# Fitting a minibinder to a DUF4298 protein

The target is a DUF4298 domain-containing protein from Actinomycetaceae: MTVTRKSEALERLRQMEERYNEACALMDQAEAALATIEALDQTMIPLMDHYSSSWMNDREVAIEAGEHLVVTGEDEVWNLYSRQCALMAKLLADSSRFFTNDLLGD

The starting binder is a 90-residue, three-helix design: SSPEALRQVDLINRLKAMGPPASRAFFKSIRADLKTDVKDYKKVLKAVQKVLKKAKAKGRPQSLQDLLEDIVEIIEETIDDLKAIIAAMA

Backbone model:
């Protein structure tokens, strides 16, 4: 009976340790994903500066010369920007839900 | 507004001026989503401010109070930035 209580307590702690290790690994992945999102932002800034300035003229020159790039497509840069906006809006929604669960449990 | 939000407002204005395909429908859609986020963040702000008020009243550790104050400041700046972006998408 005392051995059974000790064995059950150790089993619960081993399950807790497994969940802790999984959470730590997921935490590392989440921090890496945040760094990737920051790098995406830095990459999108000069891309959208080009798209919103000289892209249309540059596209016309390229098409006349017979060049076909992904970025000469009519919608590709806009679709990527729209996708970034949707991603960031989802992150905001997920973040607000986390905090509304009463983080401190008062 | 933060410098990052001001850059985004400027980009939105430039995109509106050039008239990309479906830009009006897209900005209308994402604008509605962001308005919902502002409502949700206002609720979060009130909840965190309540917790901070209780933490001060109970004499909870200063490090906890400082963290909660930092969270309030982040949420307030986020709401302000979102409002500027929402206005630009109108």
């Amino acid at each position: 009976m005392t051995v059974t209580r000790k064995s059950e307590a150790l089993e619960r702690l081993r399950q807790m340790e497994e969940r802790y290790n999984e959470a730590c690994a997921l935490m590392d992945q989440a921090e890496a994903a945040l760094a990737t999102i920051e790098a995406l932002d830095q990459t999108m800034i000069p891309l959208m500066d080009h798209y919103s300035s000289s892209w249309m003229n540059d596209r016309e020159v390229a098409i006349e010369a017979g060049e076909h790039l992904v970025v000469t497509g009519e919608d590709e840069v806009w679709n990527l920007y729209s996708r970034q906006c949707a991603l960031m809006a989802k992150l905001l929604a997920d973040s607000s839900r986390f905090f509304t669960n009463d983080l401190l449990g008062d | 507004s933060s410098p990052e939000a001001l850059r985004q407002v400027d980009l939105i204005n430039r995109l509106k001026a050039m008239g990309p395909p479906a830009s009006r429908a897209f900005f209308k859609s994402i604008r509605a989503d962001l308005k919902t986020d502002v409502k949700d963040y206002k609720k979060v702000l009130k909840a965190v401010q309540k917790v901070l008020k209780k933490a001060k009243a109970k004499g909870r550790p200063q490090s906890l109070q400082d963290l909660l104050e930092d969270i309030v400041e982040i949420i307030e700046e986020t709401i302000d930035d979102l409002k500027a972006i929402i206005a630009a998408m109108a």

The site spans two stretches of the target. Binder helix 1 lies against target M48, D49, Y51 and S52 and reaches W78 and Y81. Helix 2 follows the target from W78 past C85, L92 and F99 to L104 in its tail, with helix 3 alongside. All structures and effects on binding here are computed, not measured. Each round makes one or more replacements in the parent, the best design so far.

## The aromatic patch

Binder S23, in helix 2, rests against target W78. What does S23H do?

It is predicted to strengthen binding greatly, and this design becomes the parent. H23 keeps the W78 contact while packing against target Y51 and hydrogen bonding to it. The ring probably bridges a gap that serine is too short to span. Elsewhere, binder F27 gains target Y81, while binder V44 and V51 lose target S96 and L104, respectively.

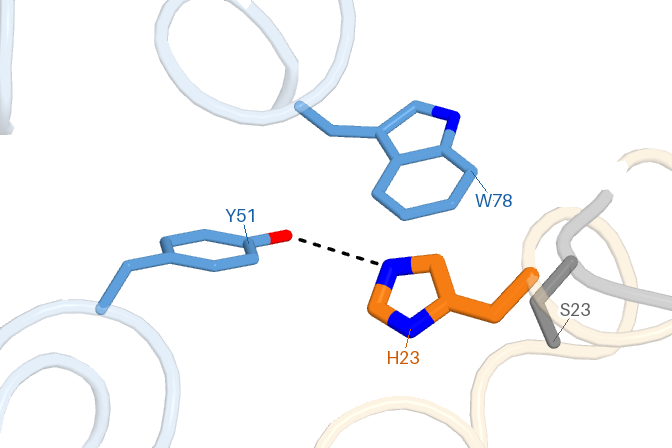
S23H beside target Y51 and W78, with the old side chain gray, the new one orange and target residues blue. Throughout, dashed lines are the polar contacts of just the one model drawn; the text goes by what most predictions agree on, which may be fewer bonds.

## Along the target's last helix

Binder D40, in helix 2, only grazes target S96. Does removing its charge with D40Q matter?

Predicted binding stays about the same, and the parent stands. Q40 brushes target S96 and T100, apparently too lightly for the choice between acid and amide to count.

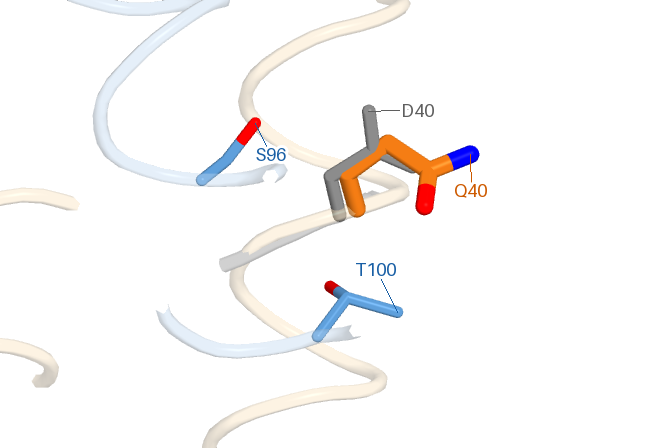
D40Q near target S96 and T100.

Binder L34, also in helix 2, is just within reach of target A89 and L92. What comes of the larger side chain in L34F?

The replacement leaves predicted binding essentially unchanged and is not kept. F34 does settle against both target residues, so closer contact alone need not improve a design.

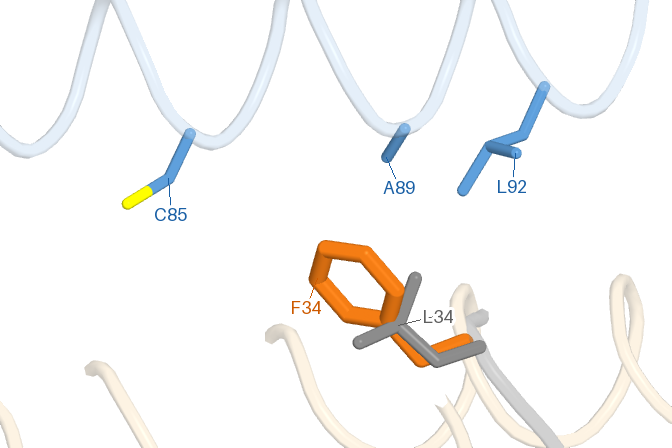
L34F with target C85, A89 and L92.

Further along helix 2, binder V44 leans on target F99. How does V44T, similar in shape but polar, compare?

It comes out level with the parent in predicted binding, so valine stays. T44 holds on to F99 and adds a hydrogen bond to target T100. That bond may only repay the cost of taking the hydroxyl out of water.

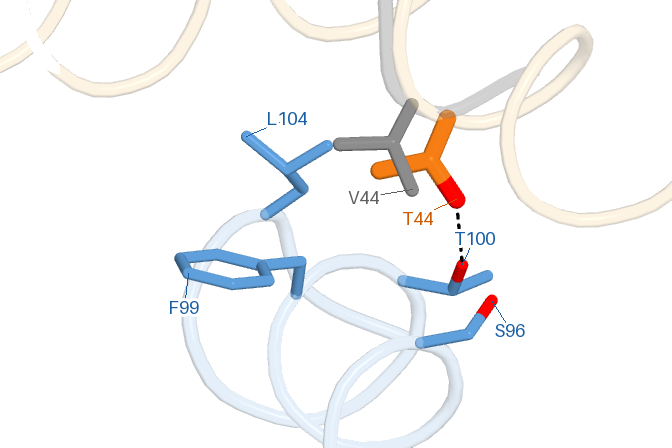
V44T among target S96, F99, T100 and L104.

## The flanks of the site

Binder M18, in helix 1, touches target Y51, S52, W55 and M56, and binder L82, in helix 3, touches target L92. What happens with M18Y and L82G together?

The pair is predicted to weaken binding and is dropped. Y18 meets target S52 and M56 and hydrogen bonds to the M56 backbone, but loses Y51 and W55. G82 makes no lasting contact, and glycine may also loosen its helix. Either replacement could be responsible.

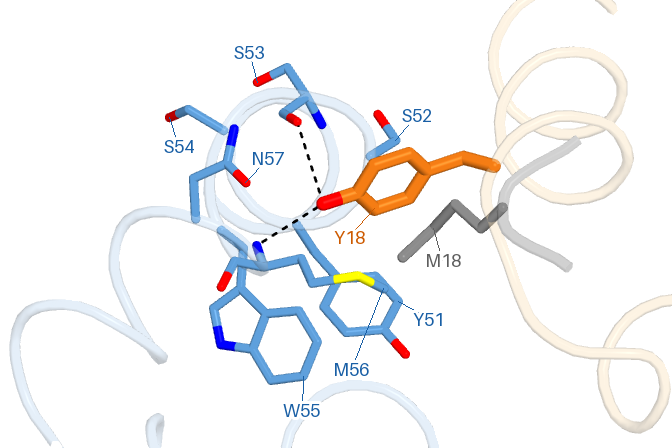
M18Y beside the target stretch from Y51 to N57.

Binder V44 still sits against target F99. What if V44A shortens it?

This is predicted to boost binding, and A44 joins the parent. Alanine still touches F99, binder V48 now reaches it too, and binder V51 and L64 meet target L104. Valine and threonine are both branched next to the backbone and fare alike, so shedding that bulk plausibly lets the neighbors move closer. Alanine's preference for helices may also help.

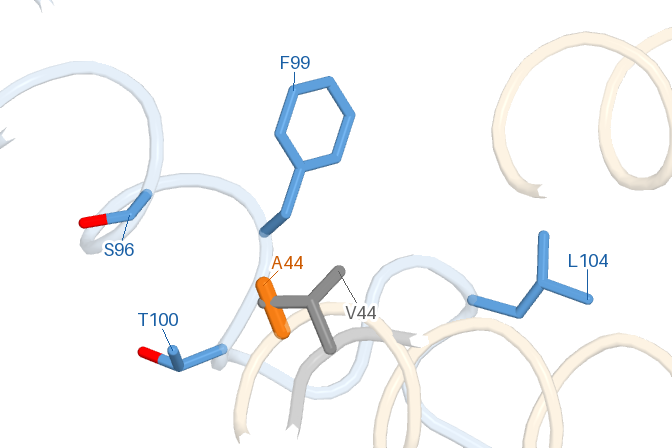
V44A among target S96, F99, T100 and L104.

## The middle of the site and the start of the tail

Binder I30, in helix 2, skims target C85, A86 and A89. What does the large ring of I30W change?

Very little changes in predicted binding, and the parent is retained. W30 lies more fully against target C85 and A89; the contacts do not explain why this brings no benefit.

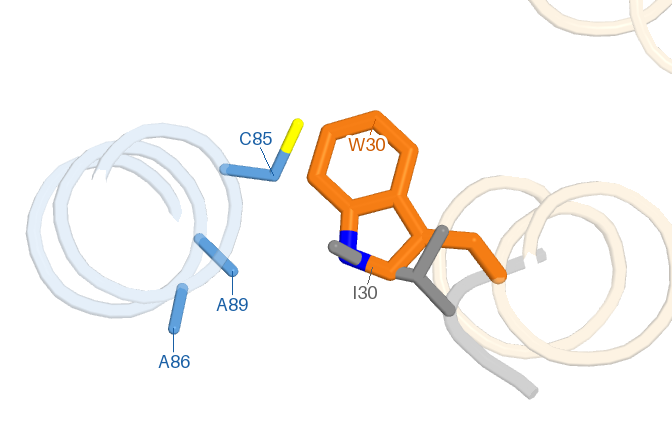
I30W facing target C85, A86 and A89.

Binder A47, in helix 2, contacts target T100. Does the hydroxyl added by A47S make a difference?

Binding is predicted to hold steady, so the replacement is set aside. S47 stays against T100 and hydrogen bonds to the backbone of target F99, T100 and N101. Backbone groups are accessible where a helix ends, but water may satisfy them about as well as serine does.

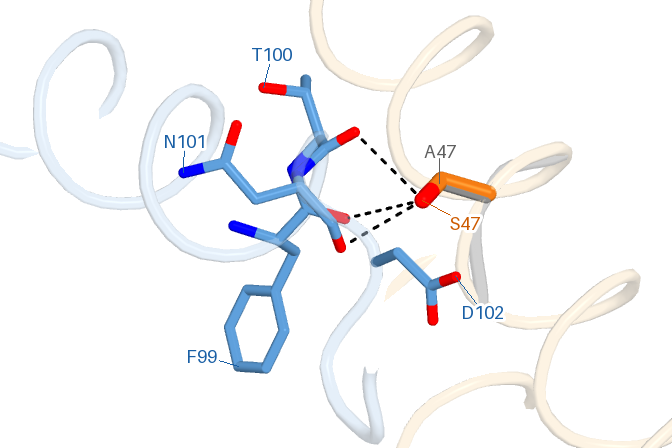
A47S with target F99, T100, N101 and D102.

## Hydrophobic contacts across the helices

Binder L15, in helix 1, nestles among target M48, Y51, W78 and Y81, while binder I30 lightly touches target C85, A86 and A89. How does L15Y fare together with I30M?

The combination is predicted to diminish binding sharply and is discarded. Y15 trades target Y51 for S52, and M30 rests on target C85. Binder L11 loses target M48 and Y81, and binder F27 also loses Y81. A bulky, polar tyrosine may be crowding this hydrophobic cluster, though the round does not separate the replacements.

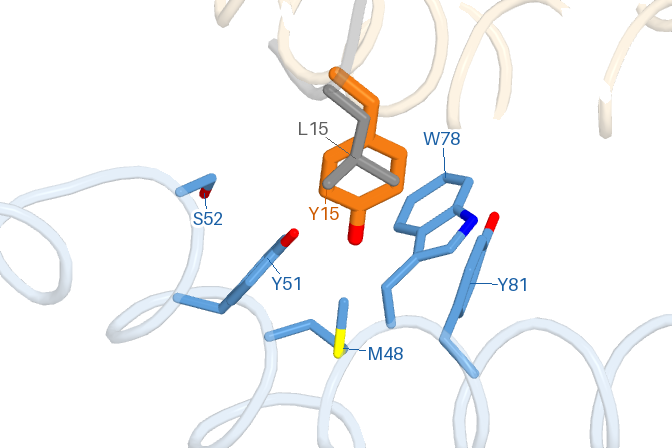
L15Y among target M48, Y51, S52, W78 and Y81.

A helical turn away, binder L11 fits against target M48 and Y81. What follows from L11M, which exchanges one hydrophobic side chain for another?

It is predicted to weaken binding greatly, so leucine remains. M11 has neither contact and merely grazes target L104, at the opposite end of the site. Binder R14 loses its hydrogen bond to target S52, and binder L64 loses target L104. This suggests that the whole binder sits differently in the model, and that leucine's branched shape helps to seat helix 1.

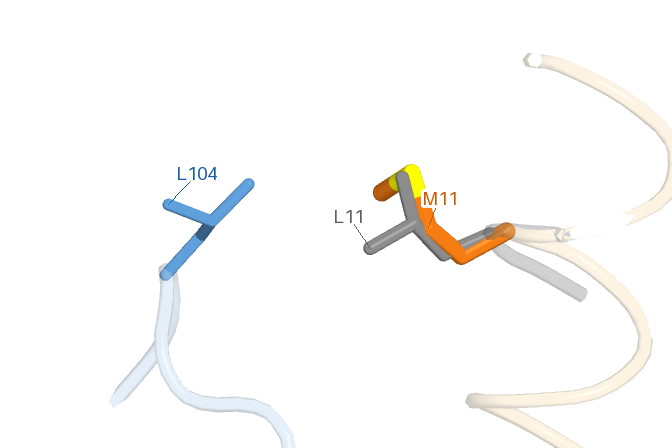
L11M near target L104, with the old binder laid onto the new pose.

Binder A47 touches target T100, and binder I71, in helix 3, presses on target F99. Where do A47L and I71G together take the design?

They are predicted to diminish binding by a wide margin, and neither is carried forward. L47 only brushes F99, and G71 has no stable target contact. Binder D37 gains target A93, but the contacts that arrived with V44A all disappear. Leucine may push the tail away, glycine may remove support for F99, or both.

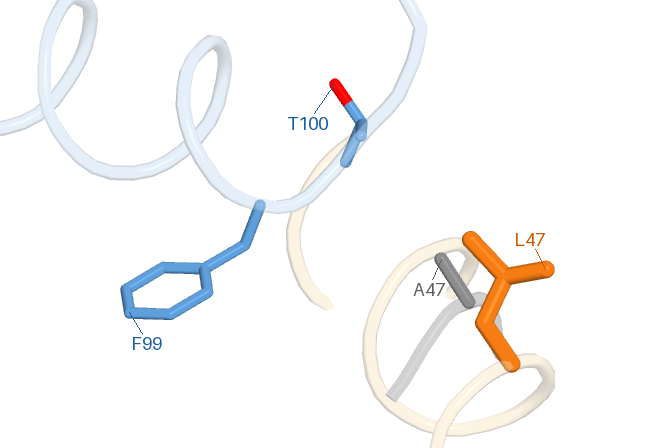
A47L beside target F99 and T100.

## Target C85 through N101

Binder I30 still skims target C85, A86 and A89, and binder A47 still meets target T100. What about I30F with A47N?

Together they are predicted to strengthen binding, and both enter the parent. F30 packs against target C85 and A89, while N47 keeps T100 and hydrogen bonds to the backbone of target F99 and N101. I30W and A47S each make similar contacts without a gain, so the exact fit or the combination may matter. Neither replacement can be credited alone.

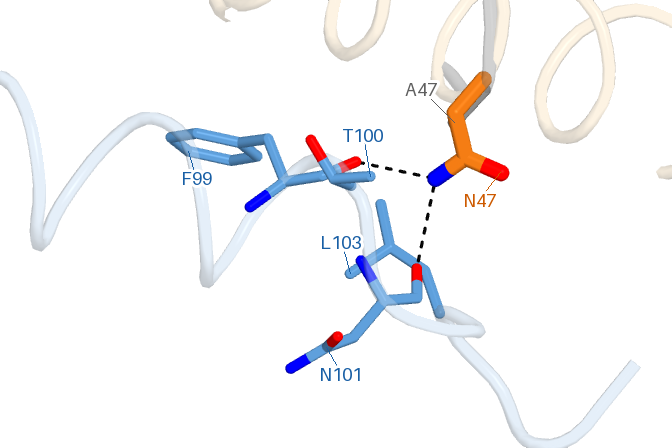
A47N with target F99, T100, N101 and L103.

Binder L82, in helix 3, lies against target L92. How does the more flexible side chain of L82M do?

There is no appreciable shift in predicted binding, and the parent stays. M82 keeps the L92 contact, although binder D37 loses its own. Either hydrophobic side chain seems adequate here.

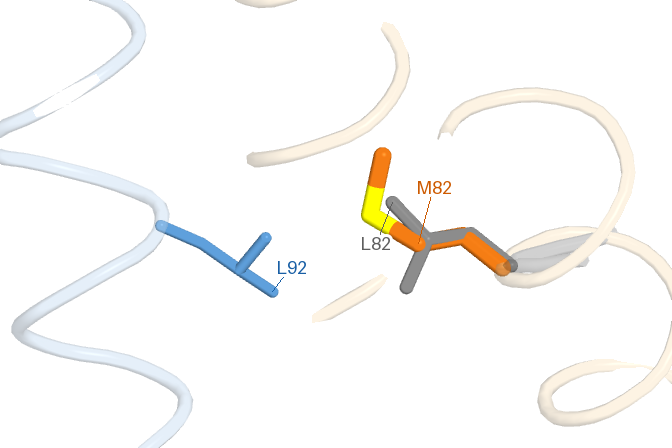
L82M against target L92.

## The outer edges

Binder R7, in helix 1, contacts target I45, and binder L34 now just grazes target L92. What is the effect of R7W plus L34M?

Predicted binding is much as before, so neither is adopted. W7 keeps I45 and hydrogen bonds to target D49, M34 closes on target L92, and binder R14 gains packing against target S52. These additions may be too exposed to matter, or the replacements may offset each other.

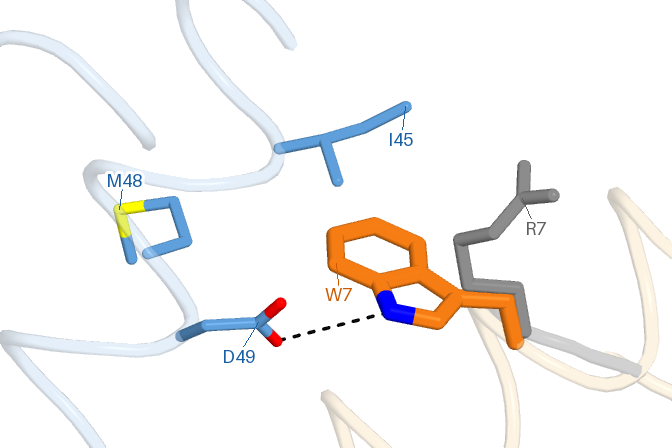
R7W near target I45, M48 and D49.

Binder N47 touches target T100 and bonds to the backbone on either side, while binder L64, in helix 3, meets target L104. What happens when N47S and L64V shorten both?

The variant roughly matches the parent in predicted binding and does not displace it. S47 touches T100 and hydrogen bonds to its backbone. V64 scarcely reaches L104, but binder R60 now contacts that residue, perhaps compensating.

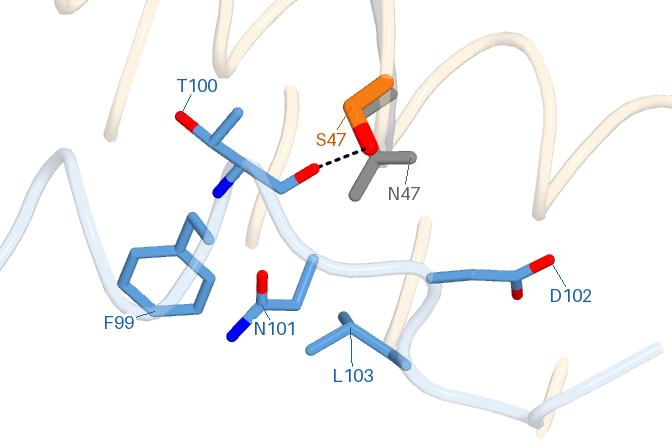
N47S beside the target stretch from F99 to L103.

In this parent, binder M18 lies against target Y51, S52 and M56. How does M18F, a ring without tyrosine's hydroxyl, turn out?

It is predicted to weaken binding, and methionine is kept. F18 retains those contacts and adds target W55, but binder P20 loses target M56. A flexible chain probably suits this surface better than a rigid ring, which also fits the round containing M18Y.

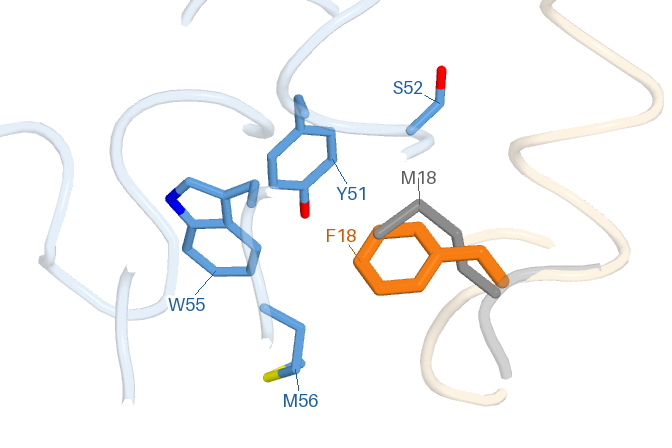
M18F among target Y51, S52, W55 and M56.

## The whole interface

The best design carries S23H, I30F, V44A and A47N, and is predicted to bind far more strongly than the start: SSPEALRQVDLINRLKAMGPPAHRAFFKSFRADLKTDVKDYKKALKNVQKVLKKAKAKGRPQSLQDLLEDIVEIIEETIDDLKAIIAAMA

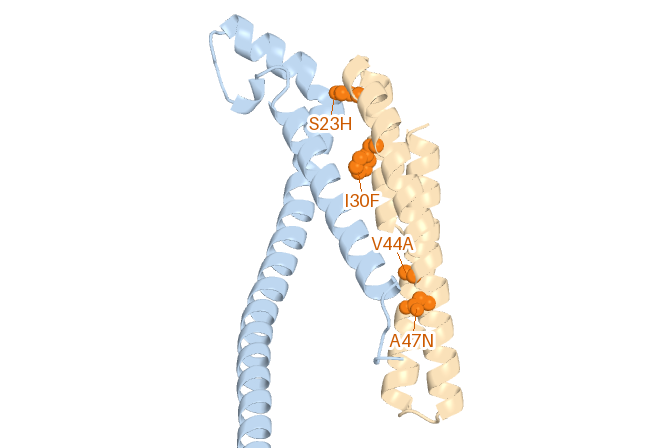
The final complex, with the target pale blue, the binder pale orange and side chains that differ from the start as orange spheres.

Around target M48, Y51, W78 and Y81, the predictions favor leucines at binder positions 11 and 15 and a histidine at 23 that both packs and hydrogen bonds. Binder F26 and F27 complete this cluster, flanked by a flexible M18 and by R14, which forms a salt bridge with target D49.

Along the target's last helix, they favor binder F30 paired with a polar side chain at 47 that reaches the target backbone, and accept leucine or methionine at 82. Binder Y41 meets target L92, S95 and S96. A small alanine at 44 suits target F99, which binder V48, I71 and I75 also surround. In the tail, binder V51 and L64 meet target L104, and binder K58 and R60 form salt bridges with target D106.

The predictions argue against methionine at binder position 11 and a ring at 18. Less certainly, because they come in pairs, they also disfavor tyrosine at 15, leucine at 47 and glycine at 71 or 82. Added contacts at 7, 34 and 40 bring no predicted gain.